# Interface mutations in a nanobody against a phage head-tail adapter protein

The target is a phage head-tail adapter protein, or possibly one domain of it: MMAFNLLKPTSNGENELGQEIFEYKQVAVFLGYMDMLDGSESTDKLANIADSTHVILTKDRTVNAEIEDKIEVNGKTYEVTYVDDPVNIGHHLEIYVKGAH

The starting nanobody, numbered sequentially rather than by an antibody scheme: EVQLVESGGGVVQPGGSLRLSCAASGFTFSDYFMEWVRQAPGKGPEWVSSIDPGGDTTLYADSVKGRFTISRDNSKNTLYLQMNSLRPEDTALYYCARGDPGVIYLDGSGAEYSSQGTLVTVSS

Modelled complex:
Amino acid sequence: MMAFNLLKPTSNGENELGQEIFEYKQVAVFLGYMDMLDGSESTDKLANIADSTHVILTKDRTVNAEIEDKIEVNGKTYEVTYVDDPVNIGHHLEIYVKGAH
Amino acid sequence: EVQLVESGGGVVQPGGSLRLSCAASGFTFSDYFMEWVRQAPGKGPEWVSSIDPGGDTTLYADSVKGRFTISRDNSKNTLYLQMNSLRPEDTALYYCARGDPGVIYLDGSGAEYSSQGTLVTVSS
């Protein structure tokens, strides 16, 4: 079981063009397991899953990960690409991520 | 019923130390994230520190890193906060809170707080 840092984009004012500037801030820590995706995933998933490199499984469905959030673990930062809450299983979120350092 | 009872607060000079305790009952203590939150007079709650169920992962607000140490003793159902190098801005009512088994939010949201807290006053 690993500890994951959940980071969300937070508004940090506006640039010279009046566009919002966002920075990522840590909002939560959650426990889970990370597995590497090897292309054996279901083909009926969205294209975002096809771009993913890893999946994170967490028992706590109150983890509020959303697409474009970032997750940091072991000094590496990943971008959330898809979140699947399989209702019939009831105990896990599947958080698909891409990027690794 | 979840019960959390803090103790160990008091009046201390700047640079001094205090150790807070939180006795827990009414739930399986070892299954939950636990945290300390503080509320200074006239201000909103501020997350201070969190610890995972096993005691392996600890988290601290930037304002207390290097000075405060959170710990737990699951055999005694007790959460601790060792506070060193105390500053006047650490003056607050300190609460322990129970998080979720698998997640903790660093703004204190989603946690179940004690009703009382323990007062820490840092004053010359």

All structures and binding outcomes here are predicted by computation, not measured.

## 1. F33N and Y105L

The starting nanobody is the first baseline. Its F33, in CDR1, rests against target L31, while Y105, in CDR3, lies on target A28 and hydrogen-bonds to the backbone of T62 and N64. With F33N and Y105L, it is predicted to bind far more weakly, and neither mutation is kept.

No reliable bound arrangement emerges. Asparagine is a poor partner for a leucine, and leucine lacks tyrosine's hydroxyl, so either mutation could be responsible.

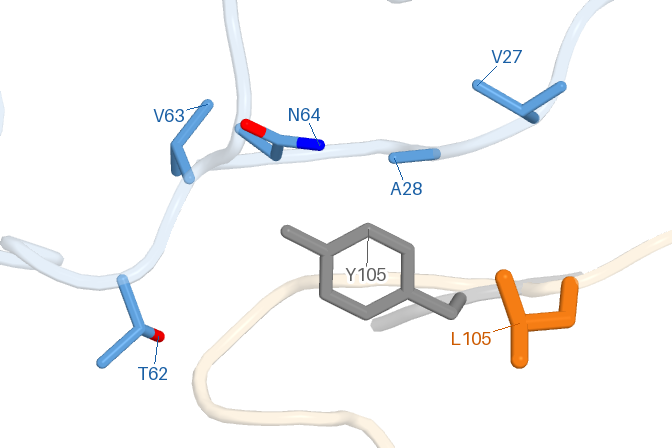
Y105L is shown near target A28, T62 and N64, with the old side chain gray, the new one orange and target residues blue. These views use one predicted model apiece and draw its polar contacts as dashes; the description keeps to bonds found in a majority of the models.

## 2. D100T and V103G

In CDR3, D100T replaces an aspartate that hydrogen-bonds to target T62 but sits near the like-charged D60. V103G removes a side chain nestled against target F30, D60 and V63. The pair is expected to reduce affinity, so the baseline stands.

T100 only grazes target D60, and a backbone hydrogen bond to D60 passes from binder G102 to G103. The lost hydrophobic packing probably outweighs any relief from charge repulsion.

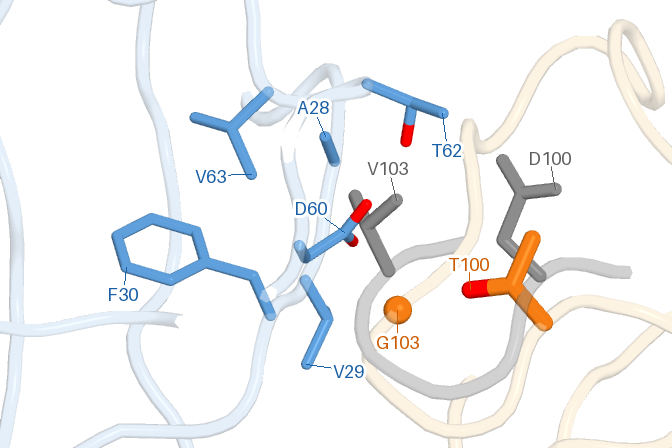
V103G and D100T are shown with target F30, D60, T62 and V63.

## 3. T57V and D100L

T57V changes a CDR2 residue that just reaches target A3. D100L replaces the aspartate beside target D60 and T62. This mutant is predicted to bind more tightly and becomes the baseline.

V57 lightly contacts target A3 and V29, L100 skims D60 and T62, and binder I104 now settles against target V29. Removing a negative charge near D60 plausibly repays the lost hydrogen bond to T62, although the two mutations' contributions cannot be separated.

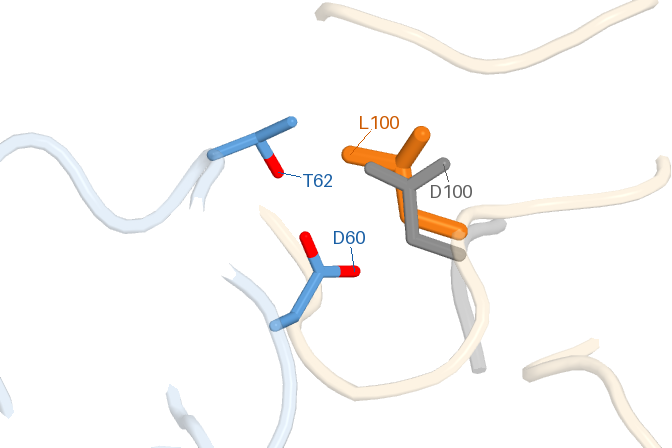
D100L is shown beside target D60 and T62.

## 4. F33Y and G102Y

F33Y adds a hydroxyl to the ring lying on target L31. G102Y puts a large side chain on a CDR3 glycine whose backbone hydrogen-bonds to target L31 and D60. Weaker binding is predicted, and the baseline is unchanged.

Y102 keeps both bonds and spreads over target M1, L31, K59 and D60. However, Y33 hardly reaches L31, and binder L59 and I104 lose their packing against target V29. The added bulk may gain contacts in one place by disturbing the fit in another.

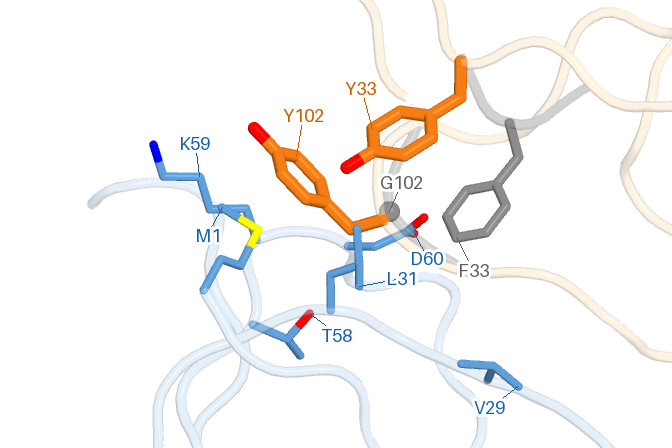
G102Y and F33Y are shown with target M1, L31, K59 and D60.

## 5. D52F and Y105F

D52F replaces a CDR2 aspartate that brushes target L31. Y105F takes the hydroxyl from a tyrosine that contacts target A28 and N64 and bonds to the backbone of T62 and N64. Together they are expected to reduce affinity and are dropped.

F52 gains packing against target A3, V29 and L31. F105 lies on A28 and T62 without either hydrogen bond, and binder I104 loses its packing with target V29. Extra nonpolar contact apparently fails to make up for these losses.

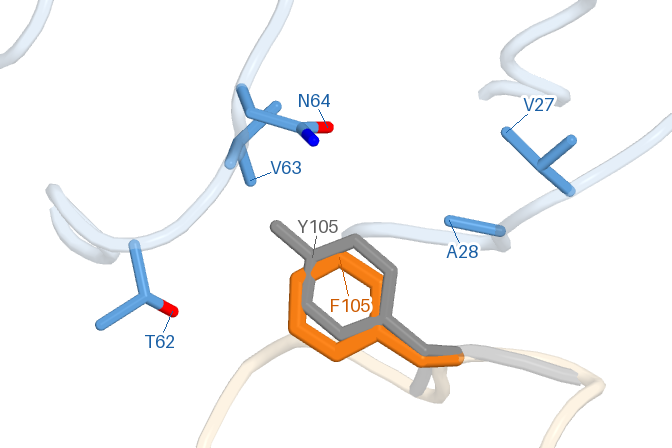
Y105F is shown near target A28, T62 and N64.

## 6. P53R and L106F

P53R replaces a CDR2 proline set against target L31. L106F enlarges a CDR3 leucine that lies along target Q26 and V27 and pairs its backbone with V27. The mutant is predicted to bind much more weakly, leaving the baseline in place.

The complex is too uncertain for contacts to be read. Arginine brings charge and bulk to a nonpolar contact, and a rigid ring at 106 might disturb the backbone pairing.

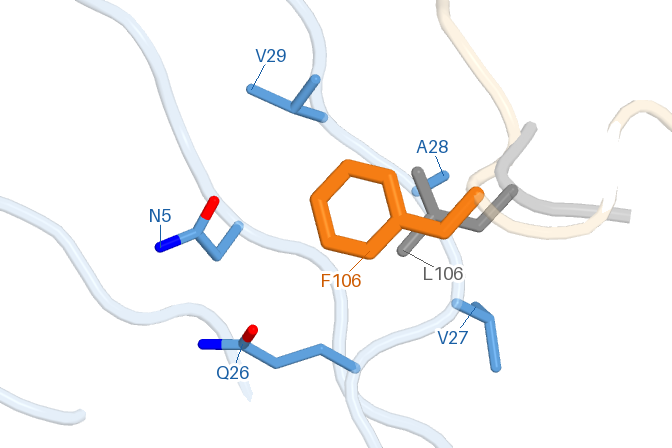
L106F is shown with target N5, Q26 and V27.

## 7. L59E and L106Y

Binder L59, at the edge of CDR2, leans on target V29, and L106 lies along target Q26 and V27. L59E with L106Y is expected to reduce affinity sharply, and neither is retained.

The prediction gives no dependable placement. Burying glutamate against a valine would cost it water without supplying a counter-charge. An aromatic residue at 106 is again a suspect, but again it does not come alone.

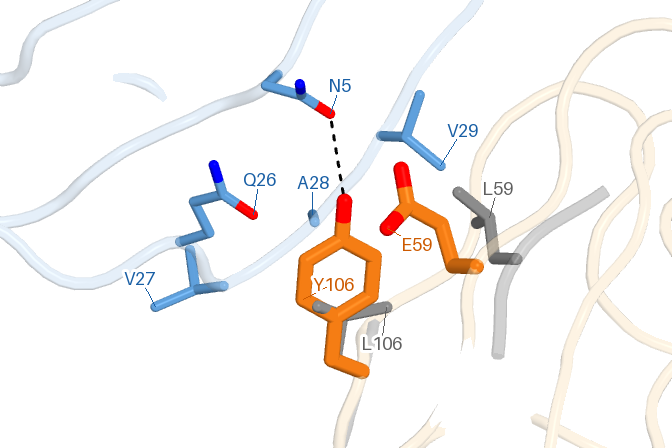
L106Y and L59E are shown with target Q26, V27 and V29.

## 8. L100T and G102H

L100T replaces the leucine skimming target D60 and T62, and G102H replaces the glycine bonded to target L31 and D60. This mutant is predicted to bind more weakly and is set aside.

T100 forms a hydrogen bond to D60. H102 keeps the backbone pairing with L31 and presses against D60, but loses its backbone bond to that residue. A side chain at 102 may hinder the loop's close fit, though threonine's part is unresolved.

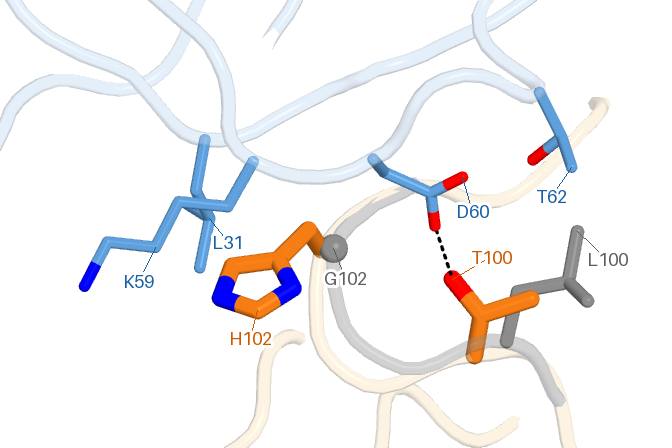
G102H and L100T are shown with target L31, K59, D60 and T62.

## 9. V57D and V103I

V57D puts a charge where the binder lightly meets target A3 and V29. V103I adds one carbon to the valine lodged against target F30, D60 and V63. Far weaker binding is predicted, so the baseline holds.

There is no trustworthy model of the complex. Aspartate suits its nonpolar neighbors poorly, and the space around 103 may be too tight for isoleucine. Either could explain the result.

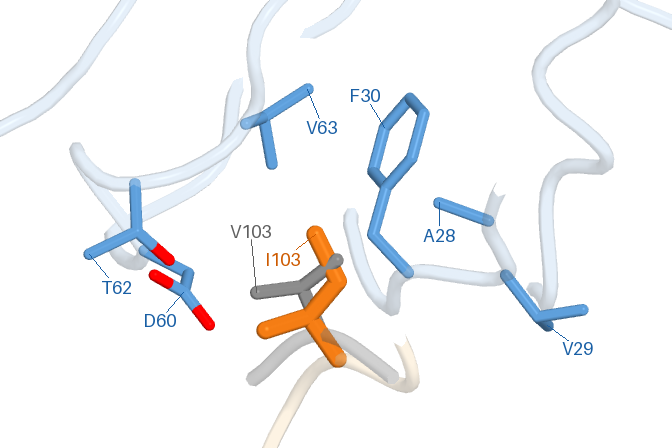
V103I is shown among target F30, D60 and V63.

## 10. V103G and Y105F

V103G strips the side chain that meets target F30, D60 and V63, while Y105F removes the hydroxyl that reaches the backbone of target T62 and N64. The combination is expected to reduce affinity and is not carried forward.

G103 takes over a backbone bond to target D60 from G102. F105 contacts A28 and T62 without hydrogen bonds, and binder I104 loses its packing against target V29. The loop seems to give up both a hydrophobic anchor and a polar one.

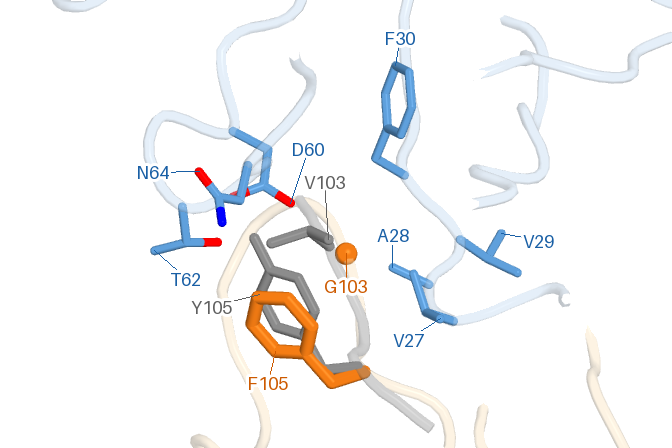
Y105F and V103G are shown with target A28, F30, D60, T62 and N64.

## 11. G102S and V103A

G102S adds a small side chain to the glycine bonded to target L31 and D60. V103A trims the valine against target F30, D60 and V63. The mutant is predicted to bind more weakly, and the baseline remains.

S102 still pairs with L31, but the backbone bond to D60 moves to A103, which touches F30 and D60 and falls short of V63. Binder Y105 trades packing against target N64 for a bond to the V63 backbone. Incomplete filling at 103 is a plausible cause, as is the loss of glycine's flexibility.

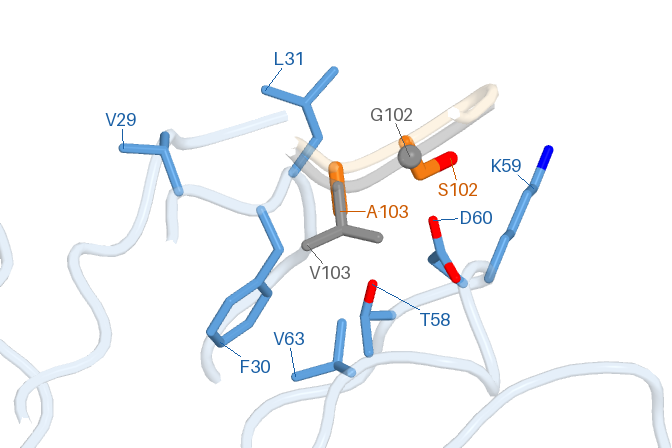
V103A and G102S are shown with target F30, L31, D60 and V63.

## 12. L100K and L106F

L100K places a positive charge where leucine grazes target D60 and T62. L106F replaces the leucine along target Q26 and V27. These mutations are expected to reduce affinity greatly and are discarded.

Lysine might in principle pair with D60, but no credible complex is available to show it. Every mutant with a ring at 106 has now fared this badly, each with a different partner mutation. That points toward position 106 without proving it is the cause.

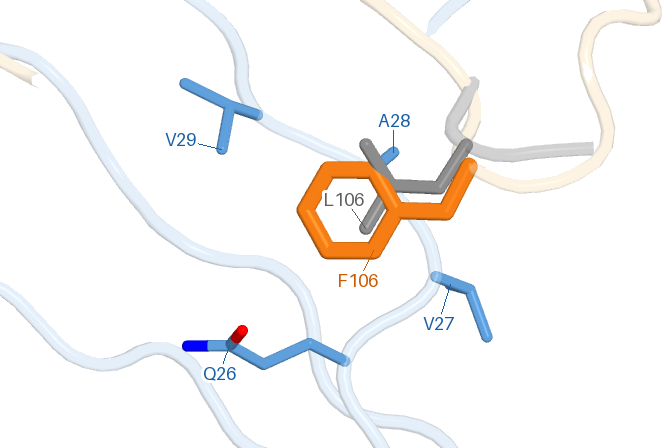
L106F is shown beside target Q26, V27, A28 and V29.

## 13. P101Y and I104V

P101Y replaces a CDR3 proline in faint contact with target D60. I104V shortens a residue that both rests on target V29 and pairs with its backbone. The pair is expected to enhance affinity, and this mutant becomes the baseline.

Y101 lies against target K59 and makes a backbone hydrogen bond to D60, while V104 preserves both interactions with V29. Replacing proline frees a backbone NH, and an aromatic ring suits lysine's long side chain. The new contacts suggest a role for Y101, but V104 may contribute too.

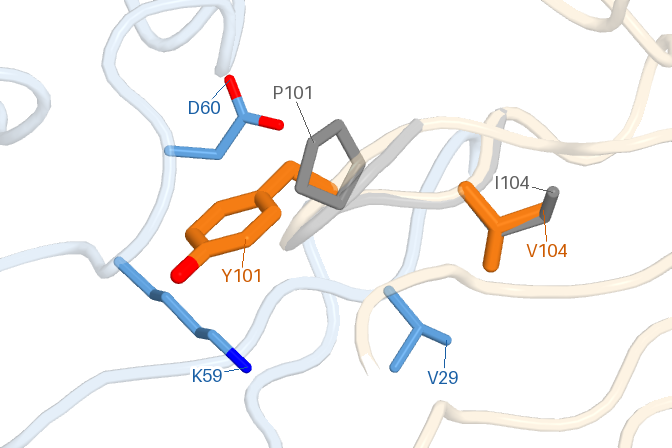
I104V and P101Y are shown with target V29, K59 and D60.

## 14. D31N and G102L

D31N neutralizes a CDR1 aspartate that just reaches target K59. G102L replaces the glycine bonded to target L31 and D60. The mutant is predicted to bind far more weakly and is not kept.

Binder N31 has no consistent contact with the target. L102 keeps both backbone bonds and touches target M1, L31, K59 and D60, and V103 gains a backbone bond to D60, but binder P53 loses its packing against L31. Crowding or a lost attraction to K59 may matter, though the contacts do not explain so large a drop.

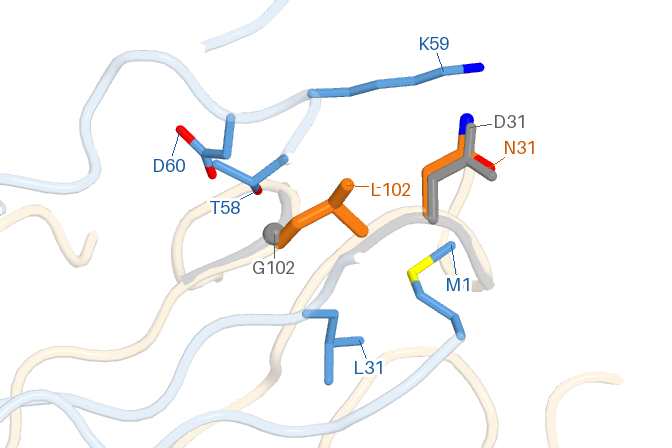
G102L and D31N are shown with target M1, L31, K59 and D60.

## 15. Y101V and Y105D

Y101V removes the ring lying on target K59. Y105D replaces the tyrosine that covers target A28 and N64 and bonds to the backbone of T62 and N64. A large reduction in affinity is expected, so both tyrosines stay.

The nanobody cannot be placed with confidence. Aspartate is probably too short to reproduce the interactions of Y105, and the loss of the ring at 101 may add to the cost.

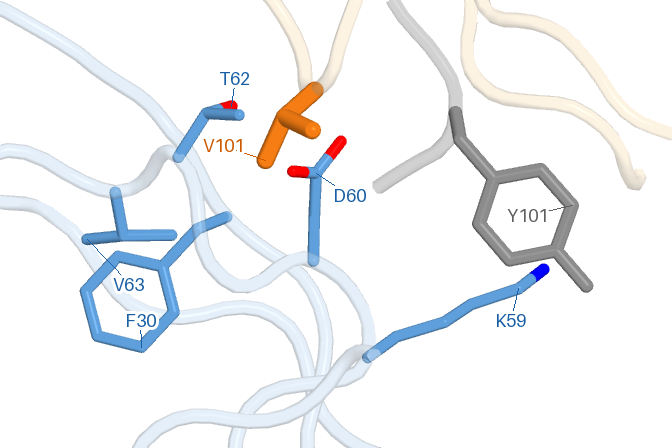
Y101V, laid onto the earlier design's pose, is shown near target K59 and D60.

## 16. Y101E and V104L

Binder Y101 contacts target K59 and bonds through its backbone to D60, while V104 sits against target V29 and pairs with it. With Y101E and V104L, the nanobody is predicted to bind more weakly, and the baseline is retained.

E101 only brushes the like-charged D60. L104 keeps the backbone pairing but loses the packing. Elsewhere, binder V57 settles onto target A3, and Y105 loses packing against target N64. Charge repulsion and a poorer shape match at V29 are both plausible causes.

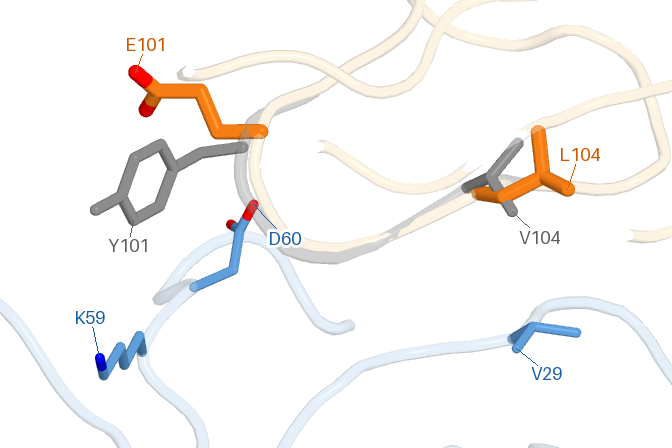
V104L and Y101E are shown with target V29, K59 and D60.

## 17. F33I and Y105F

F33I swaps the ring on target L31 for a branched chain. Y105F removes the hydroxyl bonded to the backbone of target T62 and N64. Much weaker binding is predicted, and neither mutation is adopted.

No convincing bound structure results. The earlier Y105F mutants still had one, which suggests that losing the ring at 33 adds a penalty, although their baseline and partner mutations differ.

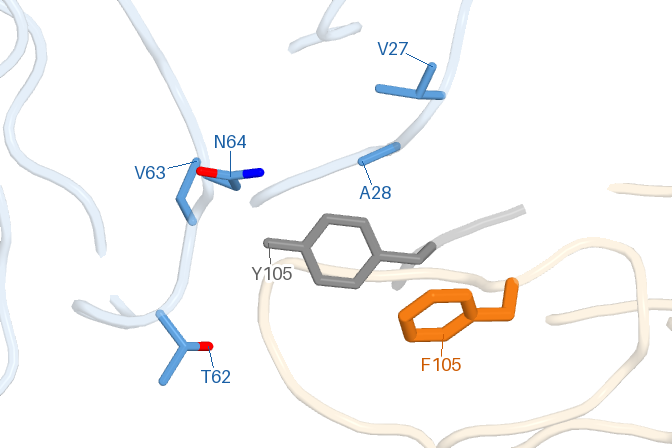
Y105F, laid onto the earlier design's pose, is shown near target A28, T62 and N64.

## 18. F33W and Y101V

F33W enlarges the ring against target L31, and Y101V removes the ring against target K59. This mutant is expected to reduce affinity, so the baseline stands.

W33 reaches both target V29 and L31, but binder P53 loses its packing against L31. V101 keeps the backbone bond to target D60 without the K59 contact, and V103 gains a backbone bond to D60. Tryptophan may crowd the proline, while valine appears too short to replace tyrosine.

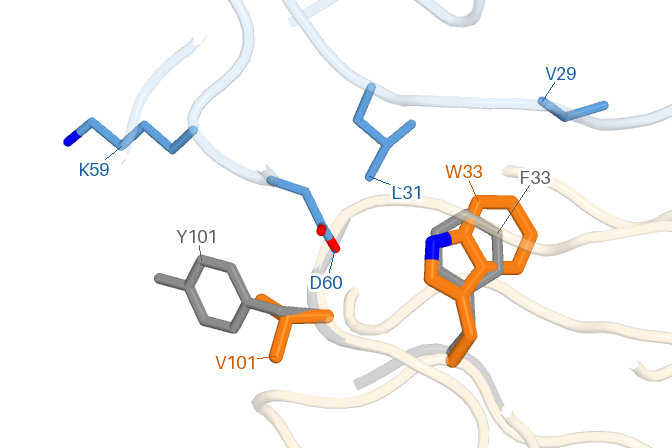
F33W and Y101V are shown with target V29, L31, K59 and D60.

## The best-ranked design

Mutant 13 ranks highest. It carries T57V, D100L, P101Y and I104V and is predicted to bind far more tightly than the starting nanobody, with moderate confidence in the modelled interface.

Its sequence: EVQLVESGGGVVQPGGSLRLSCAASGFTFSDYFMEWVRQAPGKGPEWVSSIDPGGDVTLYADSVKGRFTISRDNSKNTLYLQMNSLRPEDTALYYCARGLYGVVYLDGSGAEYSSQGTLVTVSS

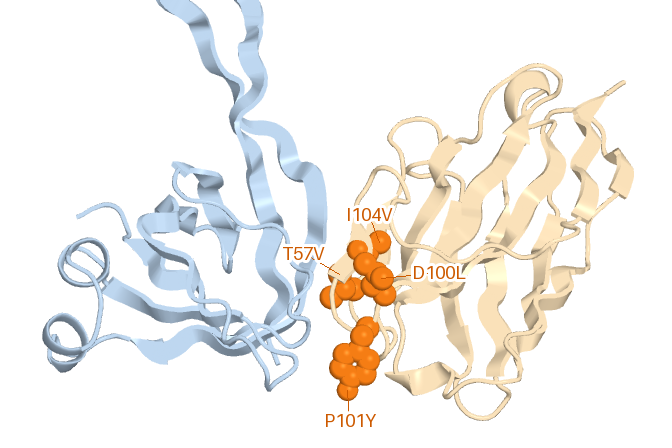
The whole final complex is shown with the target pale blue, the binder pale orange and the side chains that differ from the start as orange spheres.

## What this target wants from a binder

The predictions favor a CDR3 that runs along the target strand from Q26 to L31, with binder positions 102, 104 and 106 pairing backbone to backbone with target L31, V29 and V27. Because the mutations come in pairs, the preferences at single positions are inferences.

Along that loop, the favored residues are glycine at 102, valine at 103 against target F30 and V63, a beta-branched residue such as valine at 104, and leucine at 106. Tyrosine at 105 supplies both packing and hydrogen bonds to the backbone of target T62 and N64. Near target K59 and D60, the models prefer an uncharged leucine at 100 and tyrosine at 101. Outside CDR3, binder F33, P53, V57 and L59 offer a nonpolar surface to target L31, V29 and A3.

The predictions disfavor acidic residues near target D60 or the nonpolar patch, added side chains at binder position 102, resizing at 33 or 103, rings at 106, and loss of the hydroxyl at 105. Bulkier residues often add contacts yet lower predicted affinity when existing packing is lost along the way.